# Antibody mutations at the surface of a peptidase C39-like domain

This site posed a mixed chemical problem: nonpolar side chains and exposed backbone lay among charges of both signs, so a binder had to cover the greasy patches without stranding polar groups. The target was a peptidase C39-like domain-containing protein, and the binder was an antibody Fv. All structures and binding effects came from computer prediction, and none was measured.

Target sequence: MKPPYFAQWETPRLVGAFLAGRPAATDPGWAGSGAESLAEYARWAEHLCGMACLRMVLAARGRAETIHSLRRGVQAHGGYVETPDGDIKGLIYAGAVEWLATQSIPARVLVDVPVEDIPALLGGGGMFIASVHPWLRWPEREPPRRGGHLVLVFGQDRQGRLRFHNPSGHTAATRRDARLTLADFNRFYAGRGIALP

Starting antibody: VH: EVQLVESGAEVKKPGSSVKVSCKASGGSFRSYIITWVRQAPGQGLEWVGGFNPMFAVTNYAQKFQGRVTITADESTSTAYMELTSLTSEDTAVYYCARTGNYSGSKQHPWGQGTLVTVSS VL: DIQLTQSPSSLSASVGDRVTITCQASQDVLTAVNWYQQKPGKAPNLLIYDASKLATGVPSRFRGSGSGTDFTFTISSLQPEDIATYYCQQNFESPRTFGQGTRLEIK

Numbering runs sequentially along each chain rather than following an antibody scheme. At the start, heavy-chain CDR-H2 lay against target Leu19, Glu46 and Trp135, while the light chain covered the target stretch from Ala20 to Thr26. Each design was built on, and compared with, the best so far, called the incumbent.

## Heavy-chain Asn101Asp

Heavy-chain Asn101Asp made the modelled interaction much stronger, and this design became the incumbent. In CDR-H3, the asparagine had rested on target Pro23, whereas the aspartate only grazed target Ala42 and Arg43. The antibody shifted, and heavy-chain Asn52 traded its hydrogen bond to target Glu46 for one to the target Leu19 backbone. A negative charge near Arg43 may have favored this arrangement, although no salt bridge appeared between them.

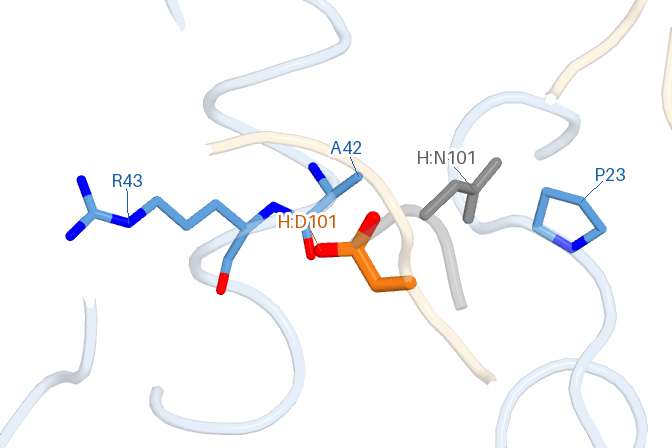
Heavy-chain Asn101Asp with target Pro23, Ala42 and Arg43, showing the old side chain in gray, the new one in orange and target residues in blue. In every panel, a dashed line is a polar contact in that particular model; the description keeps to bonds found in a majority of the models.

## Heavy-chain Phe55Glu and Ser103Tyr

Together, heavy-chain Phe55Glu and Ser103Tyr were predicted to impair binding severely and were dropped. The complex could not be modelled reliably. The CDR-H2 phenylalanine had nestled against target Leu19, Pro134, Arg137 and Ser168, while the CDR-H3 serine skimmed target Ala39, Ala42 and Arg43. Either burying a carboxylate or crowding in a tyrosine could have been responsible.

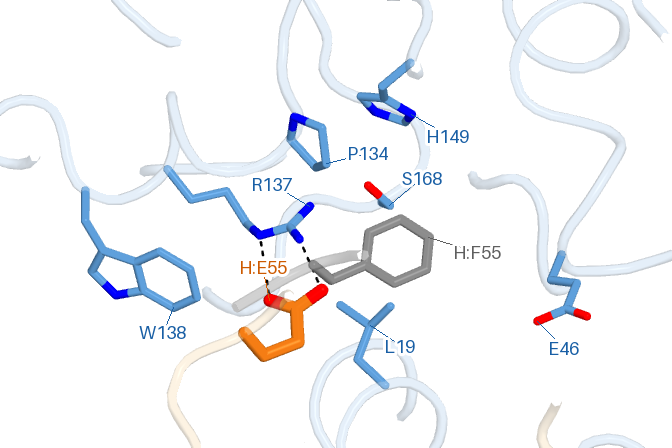
Heavy-chain Phe55Glu with target residues including Leu19, Pro134, Arg137 and Ser168.

## Heavy-chain Ser105Pro and light-chain Phe92Arg

With heavy-chain Ser105Pro and light-chain Phe92Arg, the modelled interaction became far weaker, and the incumbent stayed. Again, no dependable placement emerged. The serine had lightly touched target Asp85 and Gly86, and the CDR-L3 phenylalanine had lain against target Arg22. Proline may have distorted CDR-H3, or the new arginine may have repelled Arg22.

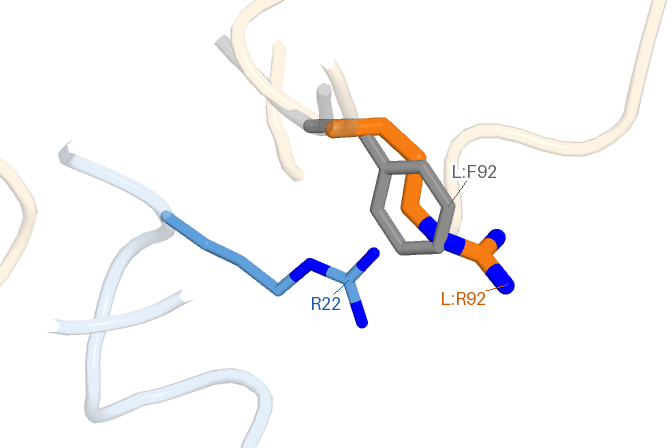
Light-chain Phe92Arg, overlaid on the earlier design's pose, with target Arg22.

## Heavy-chain Lys106His and light-chain Phe92Ser

Heavy-chain Lys106His with light-chain Phe92Ser was predicted to impair binding sharply, so neither was kept. The CDR-H3 lysine had formed a salt bridge with target Glu46, but the shorter, mostly neutral histidine found no lasting partner. The serine hydrogen-bonded to target Arg22 without reproducing the ring's packing, and the antibody moved. Both losses plausibly mattered.

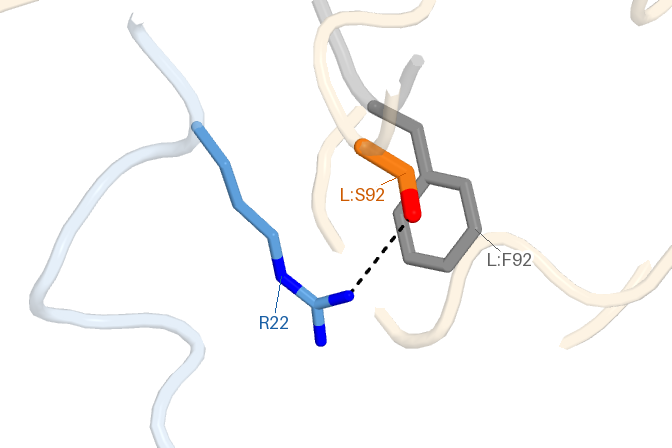
Light-chain Phe92Ser with target Arg22.

## Heavy-chain Phe55Gln and Ser105Gln

The modelled interaction weakened greatly with heavy-chain Phe55Gln and Ser105Gln, which were discarded. In a shifted complex, heavy-chain Gln55 still touched target Leu19 and hydrogen-bonded to target Arg137 and Ser168, but no longer covered target Pro134. Heavy-chain Gln105 made no persistent contact. Polar bonds may have been a poor exchange for aromatic packing, though the mutation at 105 could also explain the decline.

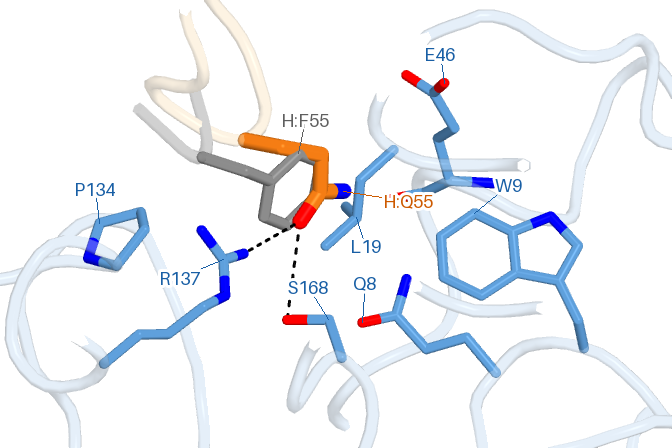
Heavy-chain Phe55Gln with target residues including Leu19, Pro134, Arg137 and Ser168.

## Heavy-chain Ser28Val and Asn59His

Combining heavy-chain Ser28Val and Asn59His made the modelled interaction much weaker, and the incumbent stood. Locally, both added contact: the CDR-H1 valine reached target Asp87, where serine had no stable partner, and the CDR-H2 histidine sat more firmly on target Ala20. However, the antibody shifted, separating heavy-chain Ile33 from Ala20 and heavy-chain Phe55 from target Pro134. The local gains may have come at the expense of the overall fit.

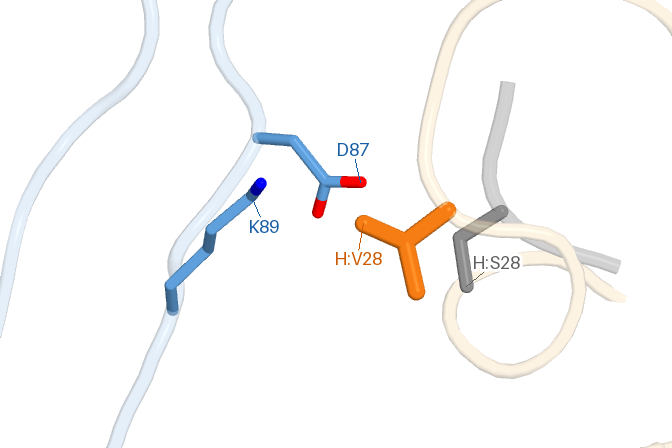
Heavy-chain Ser28Val with target Asp87 and Lys89.

## Heavy-chain Ser105Gly

On its own, heavy-chain Ser105Gly was predicted to impair binding substantially and was rejected. The serine's faint contact with target Asp85 and Gly86 vanished, as did the salt bridge from neighboring heavy-chain Lys106 to target Glu46. This suggested that serine supported a loop shape that positioned the lysine. It also meant that the earlier proline and glutamine substitutions could have contributed to their designs' losses.

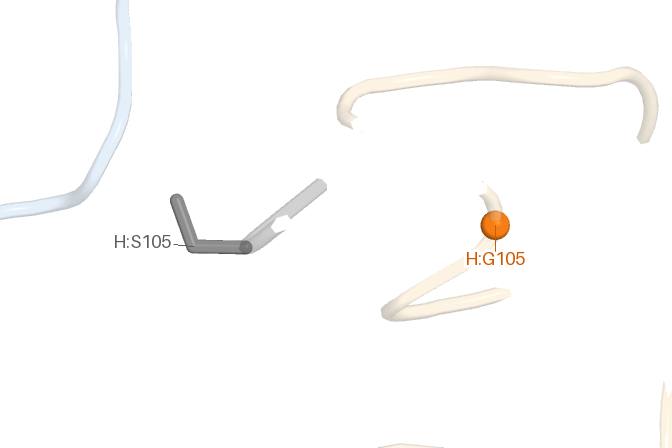
Heavy-chain Ser105Gly, with the old binder overlaid on the new pose and no target residue near enough to draw.

## Heavy-chain Pro53Ile and light-chain Asn91Arg

Pairing heavy-chain Pro53Ile with light-chain Asn91Arg made the modelled interaction stronger, giving a new incumbent. The CDR-L3 arginine kept asparagine's hydrogen bond to the target Gly21 backbone and added packing on target Pro23, which light-chain Asp50 also reached. The CDR-H2 isoleucine lost proline's backbone hydrogen bond to target Trp135 and gained no steady replacement. Better coverage of Pro23 was a plausible explanation, but neither mutation was tested alone.

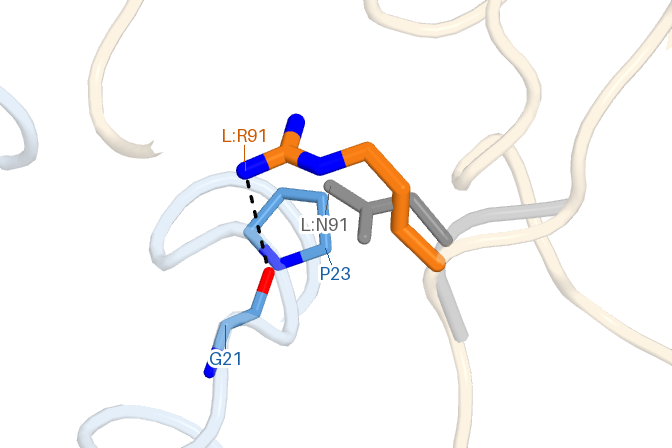
Light-chain Asn91Arg with target Gly21 and Pro23.

## Heavy-chain Asn52Tyr and Val57Asp

Heavy-chain Asn52Tyr and Val57Asp left the modelled interaction far weaker and were not retained. No trustworthy complex was obtained. Both original CDR-H2 residues had engaged target Leu19, asparagine through a hydrogen bond to its backbone and valine through packing. A bulky ring and a charge beside this leucine were each likely to fit poorly.

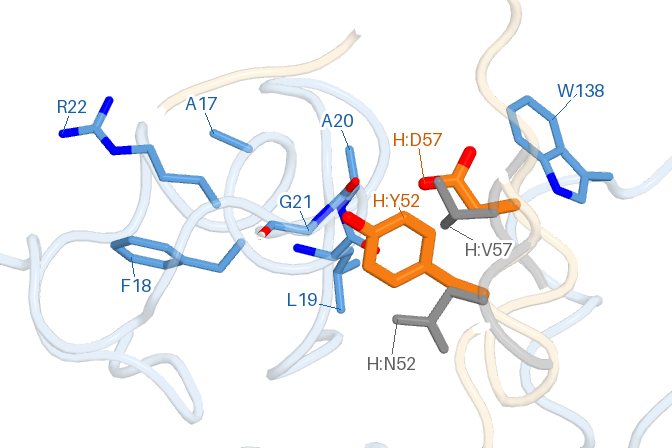
Heavy-chain Asn52Tyr and Val57Asp, overlaid on the earlier design's pose, with target residues including Leu19, Ala20 and Trp138.

## Light-chain Arg96Trp

Light-chain Arg96Trp left predicted binding essentially unchanged, so the incumbent kept its arginine. Both CDR-L3 residues hydrogen-bonded to the target Ala20 backbone and touched target Gly21. Tryptophan also packed against target Ala20 and Arg22, while light-chain Asp50 lost target Pro23. The hydrogen-bond donor apparently mattered more than the charge.

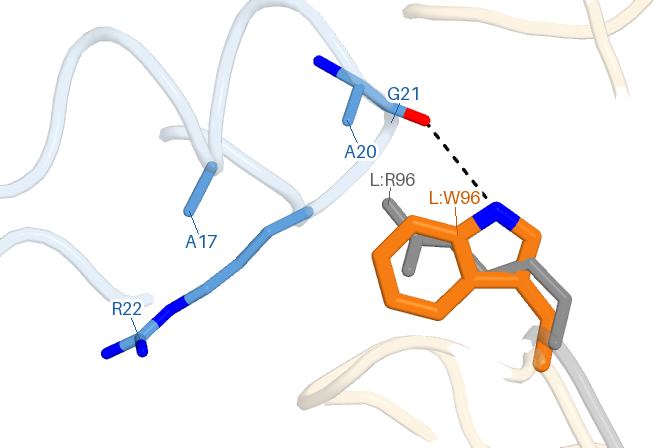
Light-chain Arg96Trp with target Ala17, Ala20, Gly21 and Arg22.

## Heavy-chain Met54Val

The modelled interaction was about as strong with heavy-chain Met54Val, which was not adopted. In CDR-H2, methionine had brushed target Glu46 and Pro134, and valine was similarly loose against target His133, Pro134 and Trp135. Heavy-chain Ser31 gained a hydrogen bond to Glu46, while light-chain Asp50 left target Pro23. Neither side chain at 54 seemed to contribute much.

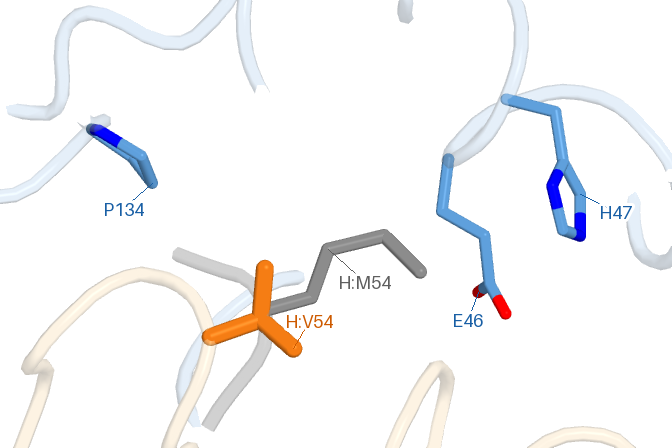
Heavy-chain Met54Val with target Glu46, His47 and Pro134.

## Heavy-chain Asn52Asp

A large loss of predicted binding followed heavy-chain Asn52Asp, and the incumbent remained. The antibody could no longer be placed with confidence. Aspartate matches asparagine in size but cannot ordinarily donate a hydrogen bond, so it probably left a charge facing the target Leu19 backbone carbonyl. Together with the tyrosine design, this pointed to a need for a compact, neutral donor.

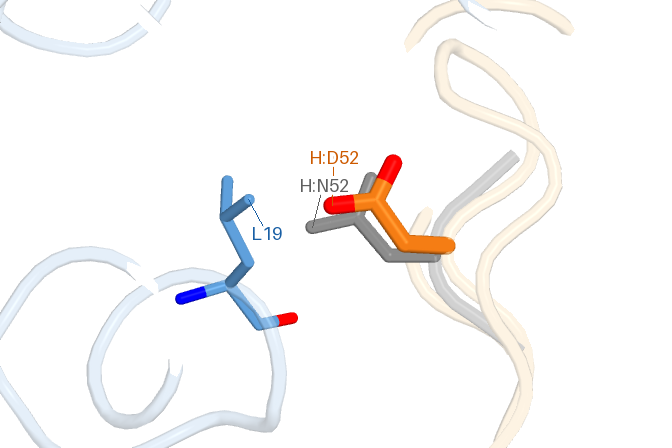
Heavy-chain Asn52Asp, overlaid on the earlier design's pose, with target Leu19.

## Light-chain Ala32Leu

Light-chain Ala32Leu was predicted to impair binding heavily and was set aside. The CDR-L1 alanine had sat directly against target Pro23, and leucine yielded no reliable complex. Because both residues are nonpolar, a lack of room was the likeliest cause.

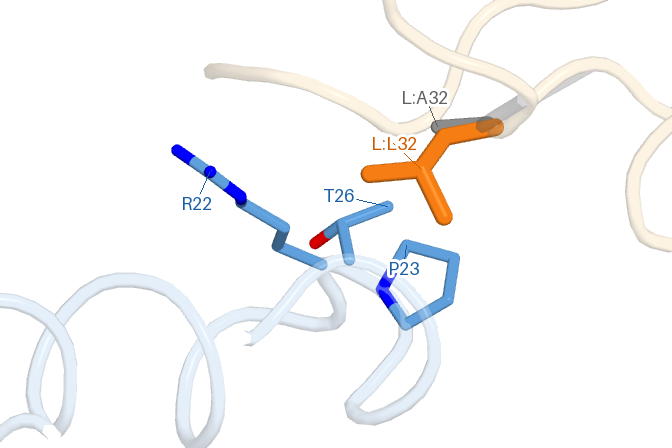
Light-chain Ala32Leu, overlaid on the earlier design's pose, with target Arg22, Pro23 and Thr26.

## Heavy-chain Ala56Gly and light-chain Phe92Leu

Heavy-chain Ala56Gly with light-chain Phe92Leu was predicted to improve binding, and both entered the incumbent. The CDR-H2 alanine had packed on target Trp135 and made a backbone hydrogen bond to target Trp138, whereas glycine's backbone bonded to target Arg141. Leucine preserved the packing on target Arg22 and extended it to target Thr26. Heavy-chain Met54 gained a backbone hydrogen bond to Trp135, and heavy-chain Ser105 bonded to the target Gly86 backbone, though heavy-chain Phe55 lost its bond to target Arg137. A more pliable CDR-H2, a better-fitting leucine or both may have helped.

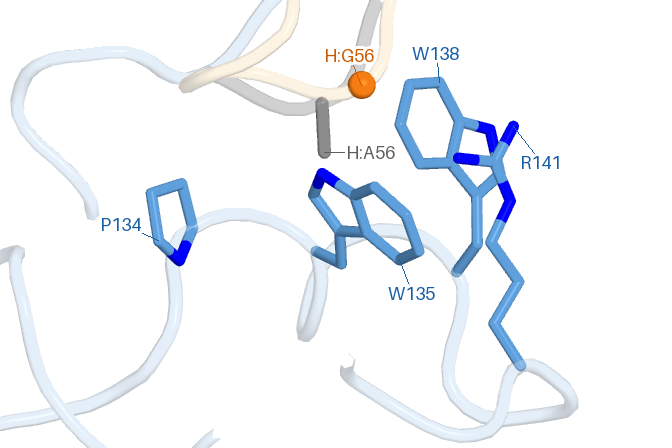
Heavy-chain Ala56Gly with target Pro134, Trp135, Trp138 and Arg141.

## The resulting antibody and the site's preferences

The best design overall carried heavy-chain Pro53Ile, Ala56Gly and Asn101Asp, with light-chain Asn91Arg and Phe92Leu. Its interface was modelled with confidence, and its predicted binding was far stronger than the starting antibody's.

Final antibody: VH: EVQLVESGAEVKKPGSSVKVSCKASGGSFRSYIITWVRQAPGQGLEWVGGFNIMFGVTNYAQKFQGRVTITADESTSTAYMELTSLTSEDTAVYYCARTGDYSGSKQHPWGQGTLVTVSS VL: DIQLTQSPSSLSASVGDRVTITCQASQDVLTAVNWYQQKPGKAPNLLIYDASKLATGVPSRFRGSGSGTDFTFTISSLQPEDIATYYCQQRLESPRTFGQGTRLEIK

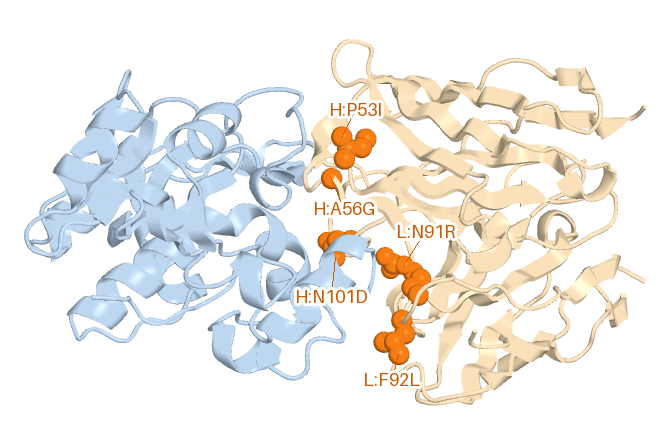
The whole final complex, with the target in pale blue, the binder in pale orange and side chains that differ from the start as orange spheres.

In the heavy chain, the predictions favored Asp101 near target Ala42 and Arg43, Asn52 as a compact donor to the target Leu19 backbone, and Ser105 beside the salt bridge from Lys106 to target Glu46. Nonpolar Phe55 and Val57 around Leu19 also appeared valuable, although their replacements were tested only in pairs.

In the light chain, they favored a small residue at 32 against target Pro23 and hydrogen-bond donors at 91 and 96 for the backbone of target Gly21 and Ala20. A nonpolar residue at 92 seemed to suit target Arg22, again on paired evidence.

The changes to avoid were acidic residues around target Leu19, extra bulk at light-chain 32 and disturbance of heavy-chain 105 and 106. Added contacts alone did not ensure better predicted binding, especially when the antibody shifted away from its existing ones.